# A nanobody on the helical face of a RecA-dependent nuclease

The surface this nanobody covered was made of two helical stretches of the target, far apart in sequence, and the short loops beside them. It offered a greasy patch of aromatic and isoleucine side chains, some negatively charged glutamates, and exposed backbone available for hydrogen bonds. The target was the recombination enhancement RecA-dependent nuclease, or possibly one domain of it. Every structure and outcome here came from a computer prediction, and none was tested at the bench.

Target sequence: MRKDEKEHIEKVVSLGCIVCSGWGIQDSPAEAHHIGNGTMGKKASNFEVIPLCPAHHRLGGYGVAVHAGRKAFESAYGTERELLEIVLEKINE

Starting nanobody: QVQLVETGGGLVQPGGSLRLSCTASGFTISKYGMNWVRQAPGKGLEWLSSIFPDGVIKLYADSVKGRFTISRDNAKNTLYLQMNSLQPDDTAVYFCAKAPEFTVRFSFDYWGQGTQVTVSS

Co-folded model of the target and the binder:
């Protein structure tokens, strides 16, 4: 992993979980989640990551964790692409 | 009783602006995702925008991105939609809608009666 990619991921994770922040929960410890491009078979970009706590990333059930069901997660909280746009705006402030 | 009441609709010329308000009673909007949805004549419902409880995270449909702005004032228990650069295609009844707890934009459980927006020269 290149230095600029590592620095980007660290900056994203430092925001805390983007979903939890929507409920005013600050500093929820986050993991990096690479968003899927879904249609082209392209490798996920290290610049297209969103910060999710373990519950929203992998440990929550259907409709909570993105790994438990992406479409259900996106229905509840917004698409991965929509959330990525918010994250990129926050780190470029 | 949970109620949502939309106001601020009316007749505007193309390129004009309107600000819609939605006042809630019977619950506090502060815990919930809130949404704007519209229904054009003879068409189905179209989701336009959502705002998370914190008032900062906002989602927009591509059809309105850059022209419409959702906001909330939790202290006044009121949701807003600022609509700029209105076009005839924006003619519709506009509803505010409440998401269930812990979601933002899905399976809306309460709706307002709607307010008519007509964009016509």
């Amino acid at each position: 992993m290149r230095k600029d990619e590592k620095e980007h991921i660290e900056k994203v994770v430092s925001l805390g979980c983007i979903v939890c922040s929507g409920w005013g929960i600050q500093d929820s410890p986050a993991e990096a989640h690479h968003i899927g491009n879904g249609t082209m078979g392209k490798k996920a970009s290290n610049f297209e990551v969103i910060p999710l706590c373990p519950a929203h990333h992998r440990l929550g059930g259907y409709g909570v964790a993105v790994h438990a069901g992406r479409k259900a997660f996106e229905s509840a909280y917004g698409t991965e692409r929509e959330l990525l746009e918010i994250v990129l705006e926050k780190i470029n402030e | 009783q949970v109620q949502l009441v939309e106001t601020g609709g009316g007749l505007v010329q193309p390129g004009g602006s309107l600000r819609l308000s939605c006042t809630a009673s019977g619950f506090t909007i502060s815990k919930y995702g809130m949404n704007w949805v519209r229904q054009a004549p003879g068409k189905g419902l179209e989701w336009l925008s959502s705002i998370f409880p914190d008032g900062v995270i906002k989602l927009y449909a591509d059809s309105v991105k850059g022209r419409f702005t959702i906001s909330r004032d939790n202290a006044k228990n009121t949701l807003y939609l600022q609509m700029n650069s209105l076009q005839p295609d924006d003619t519709a009844v506009y509803f505010c809608a409440k998401a269930p707890e812990f979601t933002v934009r899905f399976s809306f459980d309460y709706w307002g009666q709607g307010t008519q927006v007509t964009v016509s020269s």

Residues are numbered sequentially along each chain, with no antibody numbering scheme. At the start, the nanobody's CDR2 loop lay around the target's G22 and W23, its CDR3 loop ran along the target's S75 and A76, and its framework residue K65 paired with the target's E85. In each round, a script made a substitution in the working design, meaning the best variant so far.

## The W23 patch and the charge at E82

Round 1 tried P53R in CDR2, where the proline rested against the target's W23. The variant scored far below the working design and had no reliable placement on the target. A long, charged arginine was probably a poor stand-in for a compact ring that could both lie against tryptophan and stiffen the loop.

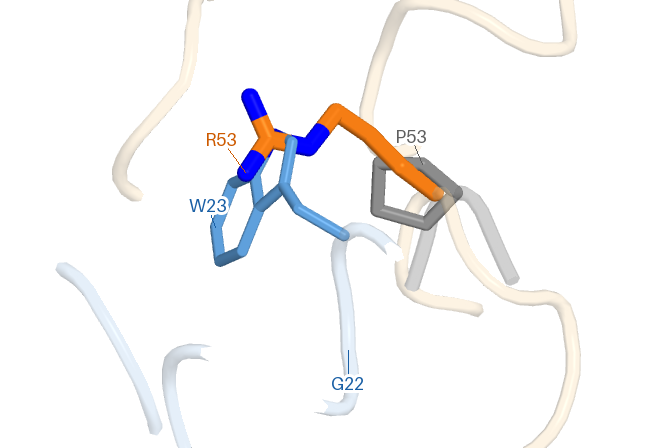
P53R overlaid on the earlier pose, with the old side chain in gray, the new one in orange and the target's G22 and W23 in blue. In every panel, a dashed line is a polar contact in that particular model; the discussion ignores those that don't recur across predictions.

Round 2 put a small polar residue at the same contact with the target's W23, through P53S. This was predicted to impair binding severely, and the arrangement of the complex became uncertain. Serine was unlikely to crowd anything, which pointed to the loss of proline's rigidity or nonpolar surface.

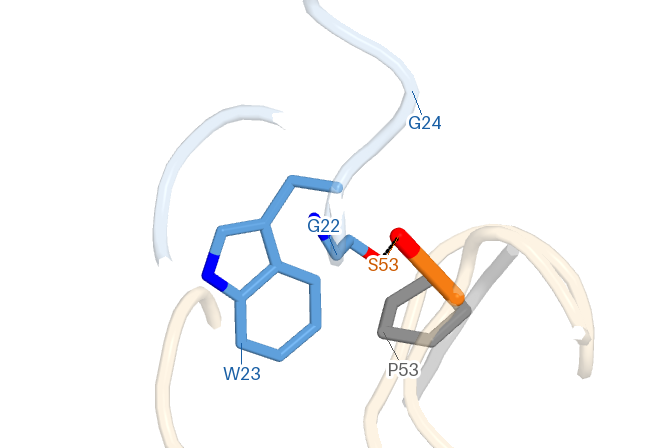
P53S beside the target's G22, W23 and G24.

Round 3 moved to CDR3 with R105Q, replacing an arginine that formed a salt bridge with the target's E82. It scored far below the working design, with no trustworthy bound structure. Glutamine can form hydrogen bonds but carries no charge, so losing the ion pair was a likely part of the cost.

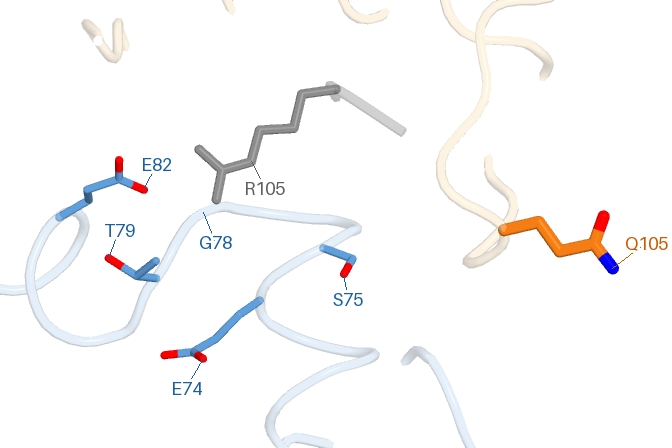
R105Q overlaid on the earlier pose, near the target's E74, S75 and E82.

## CDR2 along the target's S21 to W23

Round 4 tested F52I. This CDR2 phenylalanine touched the target's G22, W23 and Y77, spanning both helical stretches. The substitution was predicted to impair binding greatly and left the nanobody's position unresolved. Isoleucine is also hydrophobic, so the flat shape and reach of the ring seemed to matter beyond greasiness alone.

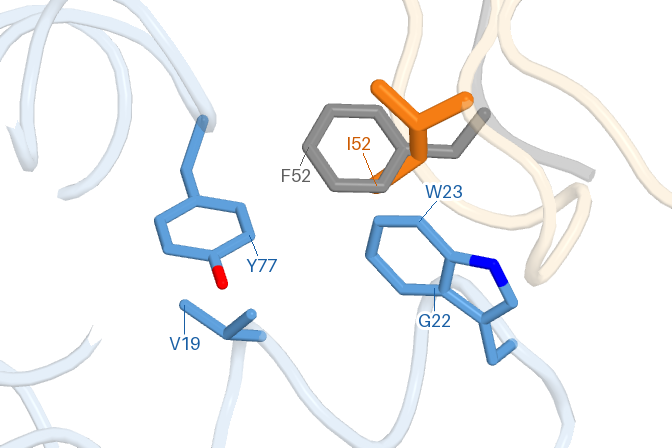
F52I overlaid on the earlier pose, among the target's V19, G22, W23 and Y77.

Round 5 made V56N, at a CDR2 valine with no consistent target contact. It was predicted to improve binding and became the working design. The asparagine formed a hydrogen bond to the backbone of the target's S21, plausibly giving an idle position a useful job. Elsewhere, the nanobody's D54 settled against the target's G24, and its R105 gained a hydrogen bond to the backbone of the target's E74.

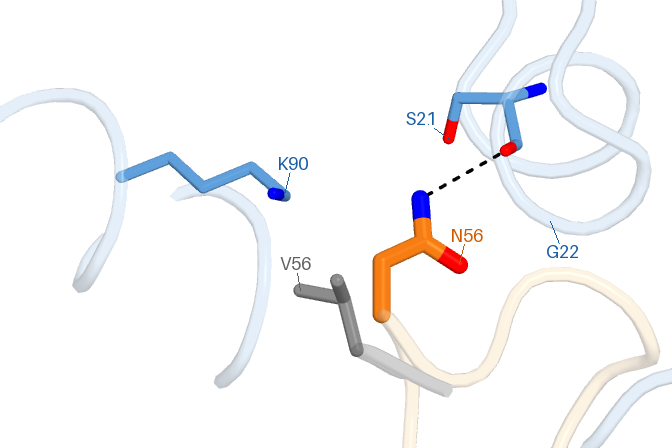
V56N with the target's S21, G22 and K90.

## Around the target's A76 and Y77

Round 6 introduced L59P in CDR2, where leucine only grazed the target's Y77, G78, E82 and I86. The variant scored far below the working design and gave no dependable complex. Such light contacts hardly explained so large a drop. Proline restricts the backbone and removes its amide hydrogen, so it may have disturbed the nanobody's own structure.

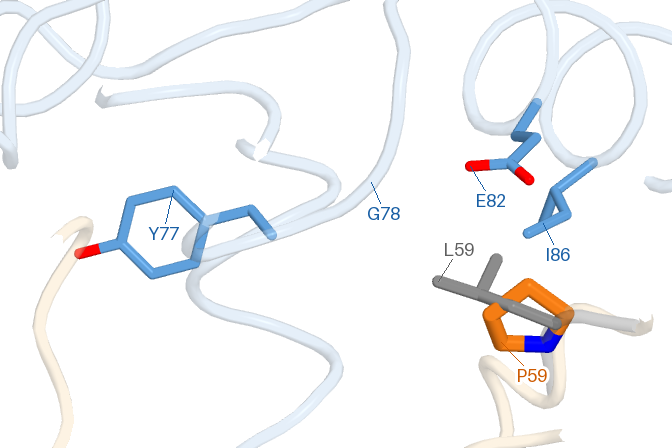
L59P overlaid on the earlier pose, near the target's Y77, G78, E82 and I86.

Round 7 tried T103Y, enlarging a CDR3 residue that sat against the target's A76. This was predicted to impair binding sharply, and no clear binding mode emerged. With the loop running close to the helix, there was probably too little room for a tyrosine ring.

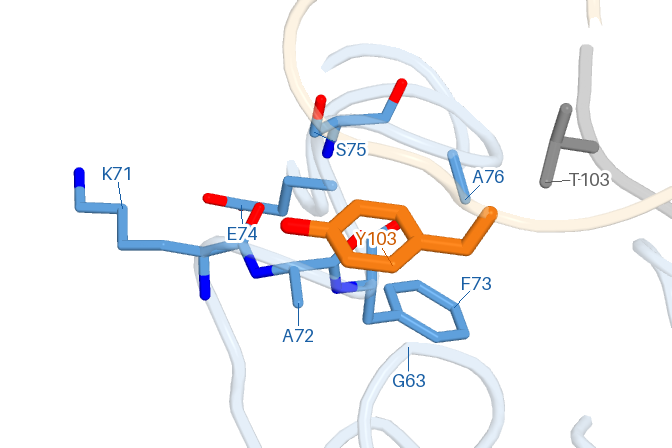
T103Y overlaid on the earlier pose, beside the target's G63 and K71 through A76.

Round 8 returned to the ring that met the target's G22, W23 and Y77, this time with F52L. It scored far below the working design, and its placement was unreliable. Leucine branches farther from the backbone than isoleucine does, so the similar result suggested that the missing ring mattered more than the branching.

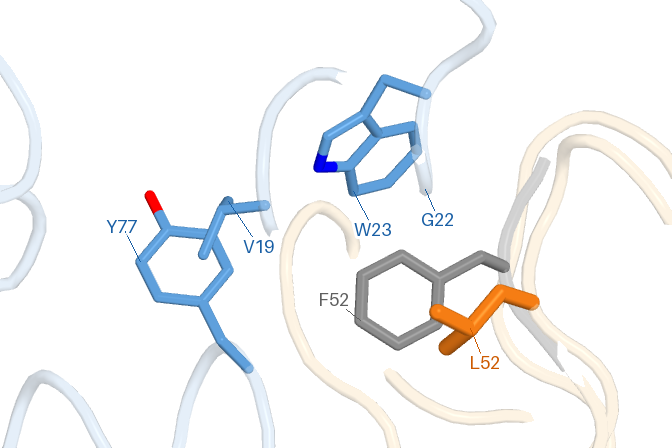
F52L among the target's V19, G22, W23 and Y77.

Round 9 offered the same three target residues an acid in place of the phenylalanine, with F52E. The substitution was predicted to impair binding heavily, leaving no convincing bound arrangement. Burying a carboxylate without a positive partner is costly, and that may have compounded the loss of aromatic packing.

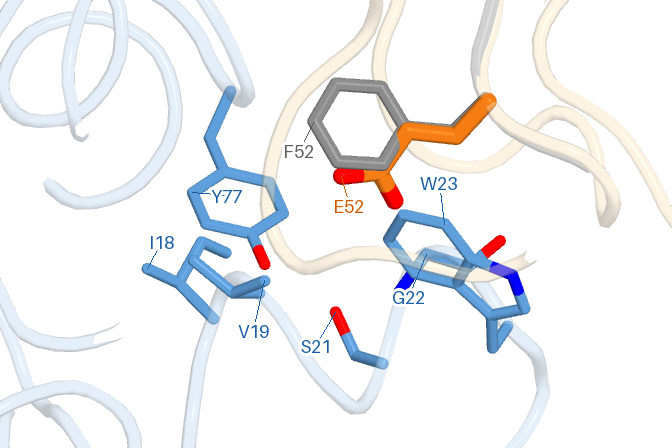
F52E overlaid on the earlier pose, near the target's I18, G22, W23 and Y77.

Round 10 tested F102V in CDR3, where the phenylalanine used its backbone to form a hydrogen bond with the target's Y77. The variant scored far below the working design and could not be placed with confidence. Valine has the same backbone groups, so that contact did not explain the result. Its branching right beside the main chain may have disfavored the shape the loop needed.

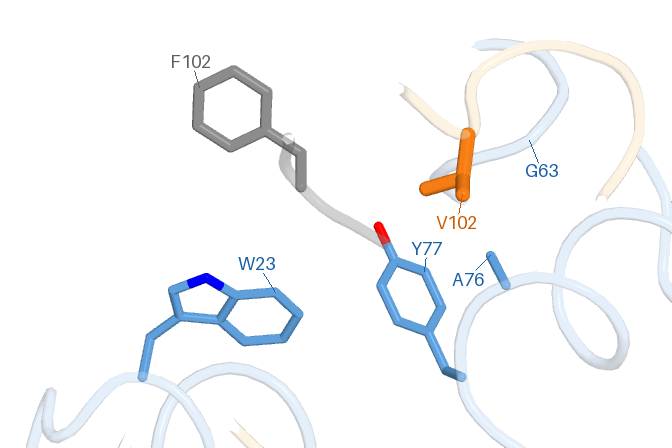
F102V overlaid on the earlier pose, with the target's W23, G63, A76 and Y77.

Round 11 made L59H, at the leucine that brushed the target's Y77, G78, E82 and I86. It was predicted to impair binding strongly, with no settled position for the nanobody. Histidine lacks proline's backbone restrictions, so the two results together hinted that leucine's own shape and nonpolar character were useful here.

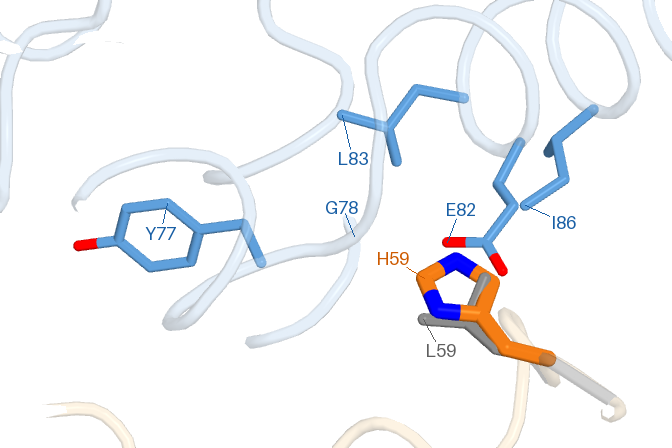
L59H overlaid on the earlier pose, near the target's Y77, E82, L83 and I86.

## CDR3 beside the target's S75 to Y77

Round 12 tried F102G, removing the side chain from the residue whose backbone bonded to the target's Y77. The variant scored above the working design and replaced it, carrying V56N along. Glycine kept the same hydrogen bond, and no new contact accounted for the gain. One reading that also fitted the valine result was that the loop preferred backbone angles that were easy for glycine, tolerable for phenylalanine and awkward for valine.

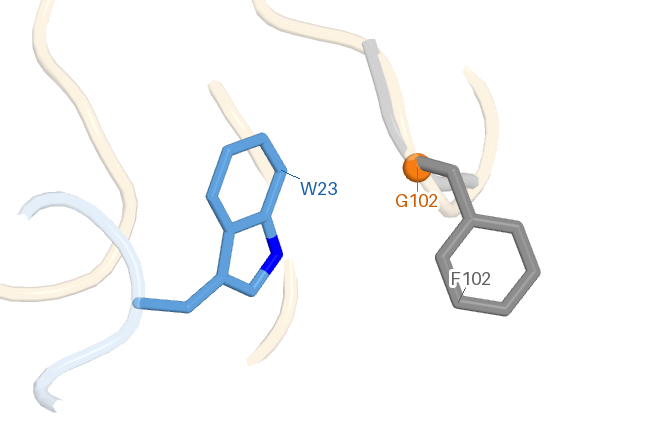
F102G beside the target's W23.

Round 13 made F106G farther along CDR3, where the phenylalanine leaned on the target's S75. This was predicted to improve binding, and it joined V56N/F102G in the working design. The glycine formed a hydrogen bond with the target's S75, backbone to backbone, and the nanobody's R105 gained a similar bond with the target's A76. The nanobody's V104 shifted its packing from the target's W23 to Y77. Removing the ring apparently let the loop's main chain fit more closely against the helix.

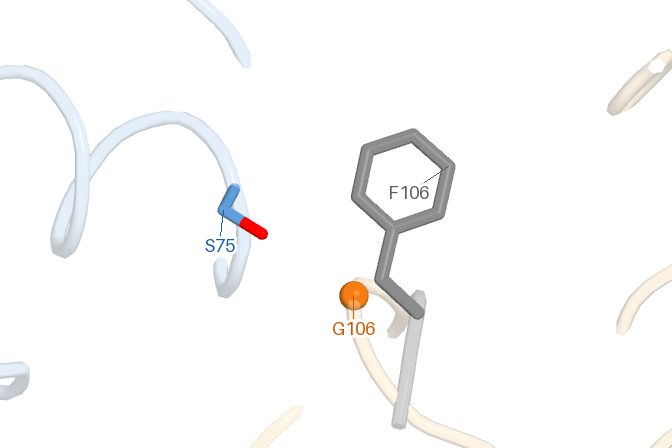
F106G beside the target's S75.

## The aromatic patch and its acidic neighbor

Round 14 tested F52R, at the phenylalanine that still lay against the target's G22, W23 and Y77. It scored far below the working design and yielded no credible complex. Arginine can stack on aromatic rings, but its length and charge probably suited this largely nonpolar site poorly.

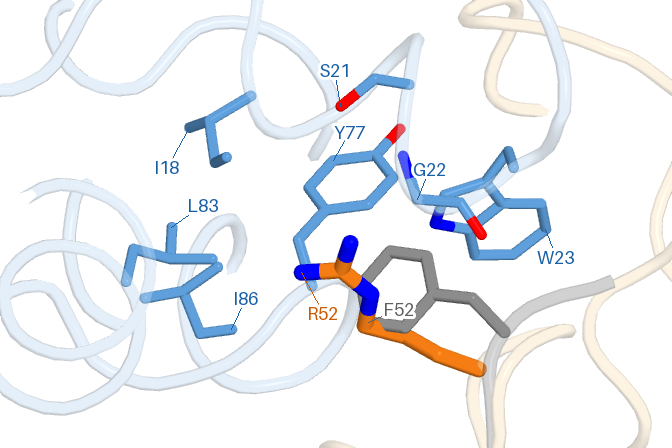
F52R among the target's I18, G22, W23, Y77 and I86.

Round 15 tried P53A, at the proline touching the target's W23. The variant scored below the working design. Alanine kept that contact and added a main-chain hydrogen bond to the backbone of the target's G22, while the backbone of the nanobody's K31 bonded to the target's W23. However, the nanobody's N56 lost its bond to the target's S21. Proline may have held CDR2 in a better overall shape, a reminder that new hydrogen bonds need not add up to a better design.

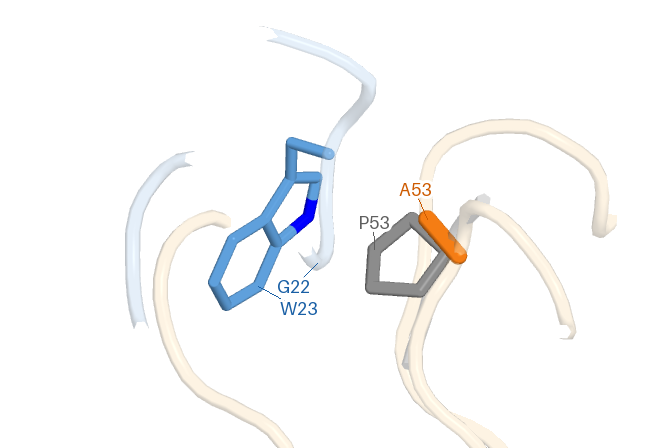
P53A with the target's G22 and W23.

Round 16 made R105K. By then, this arginine had its salt bridge to the target's E82, hydrogen bonds to the backbone of the target's E74 and S75, and a main-chain bond with the target's A76. The substitution was predicted to impair binding. Lysine preserved the salt bridge and the main-chain bond but lost the others. Charge thus seemed to be only part of the job, since arginine's broad, forked tip can reach several partners at once.

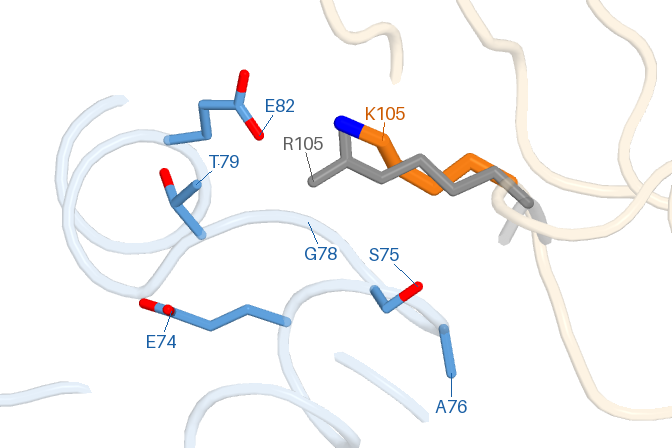
R105K near the target's E74, S75, A76 and E82.

Round 17 introduced F52N, putting a small neutral amide where the ring contacted the target's G22, W23 and Y77. It scored far below the working design, and the bound geometry was uncertain. Asparagine was probably too short and polar to span the patch, and like every other replacement tried here, it lacked an aromatic ring.

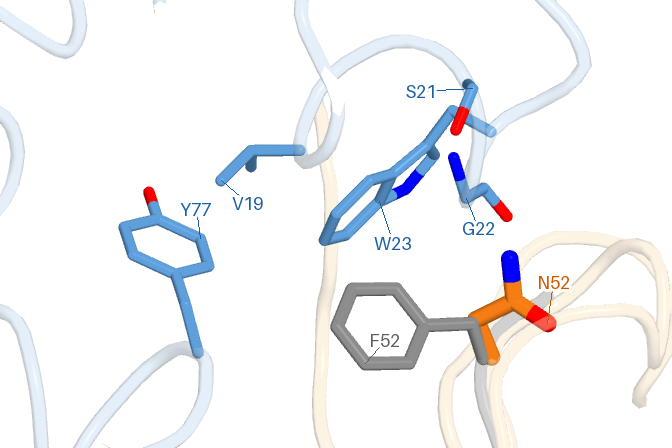
F52N overlaid on the earlier pose, near the target's S21, G22, W23 and Y77.

Round 18 tested R105T, shortening the residue that engaged the target's E74, S75, A76 and E82. It scored below the working design. Of those contacts, threonine retained only the main-chain bond with the target's A76. The nanobody's V104 moved from the target's Y77 back to W23, its D54 came against the target's G22, and its K31 backbone bonded to the target's W23.

These adjustments evidently did not make up for arginine's reach and charge. The drop was milder than for R105Q, perhaps because the rest of the interface had improved, though the two were tested in different working designs and could not be compared directly.

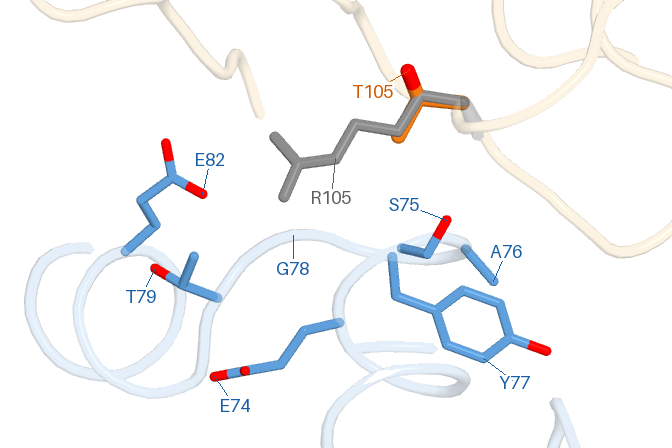
R105T with the target's E74, S75, A76, Y77 and E82.

Round 19 applied L59H to the updated working design, in which the leucine rested against the target's E82. It was predicted to impair binding severely, again with no reliable placement. A nearby glutamate might look like a partner for histidine, but the repeated result suggested that this position favored leucine's nonpolar bulk.

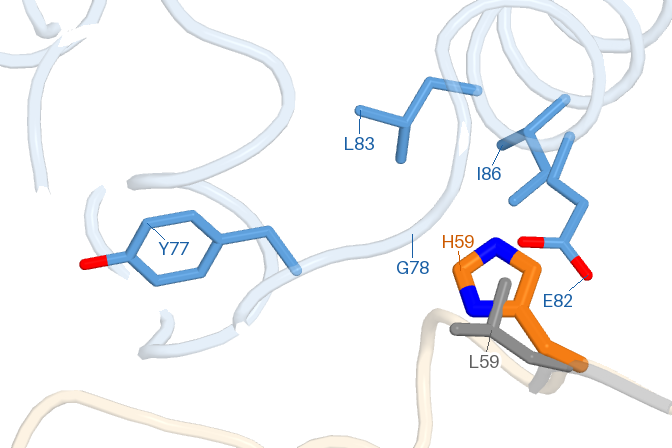
L59H overlaid on the earlier pose, beside the target's Y77, G78, E82 and I86.

## The whole interface

The best design was V56N/F102G/F106G, reached in round 13. It scored far above the starting nanobody, and its interface was predicted with confidence.

Final sequence: QVQLVETGGGLVQPGGSLRLSCTASGFTISKYGMNWVRQAPGKGLEWLSSIFPDGNIKLYADSVKGRFTISRDNAKNTLYLQMNSLQPDDTAVYFCAKAPEGTVRGSFDYWGQGTQVTVSS

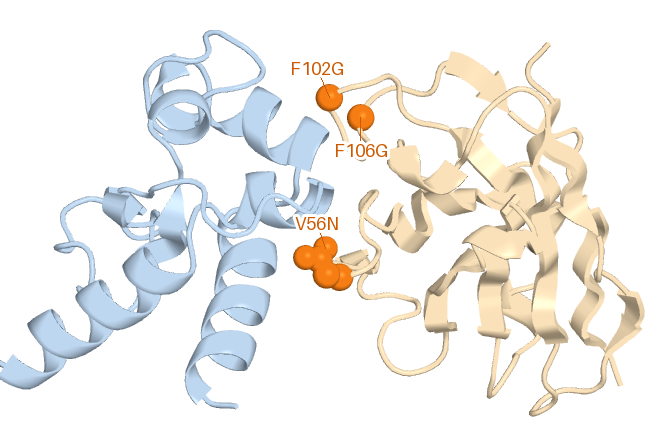
The whole final complex, with the target in pale blue, the nanobody in pale orange and the V56N/F102G/F106G positions as orange spheres.

In CDR2, the predictions favored a well-shaped nonpolar surface: an aromatic ring at position 52 across the target's G22, W23 and Y77, a proline at 53 against the target's W23, and a leucine at 59 beside the target's E82. They also favored a small hydrogen-bonding side chain at 56, where asparagine reached the backbone of the target's S21. The nanobody's D54 bonded to the backbone of the target's G22, and its I57 covered the target's I18 and I86, though neither position was varied.

In CDR3, the predictions favored a slim loop that could bond through its backbone to the target's S75 through Y77. That meant glycine at 102 and 106 and a compact threonine at 103, alongside the unvaried valine at 104. Arginine suited position 105 best, joining a salt bridge with the target's E82 to hydrogen bonds with the nearby target backbone.

The changes to avoid, by these predictions, were removing the ring at 52 or the proline at 53, putting proline or histidine at 59, placing valine at 102 or a bulky ring at 103, and giving up arginine at 105, even for a side chain of the same charge.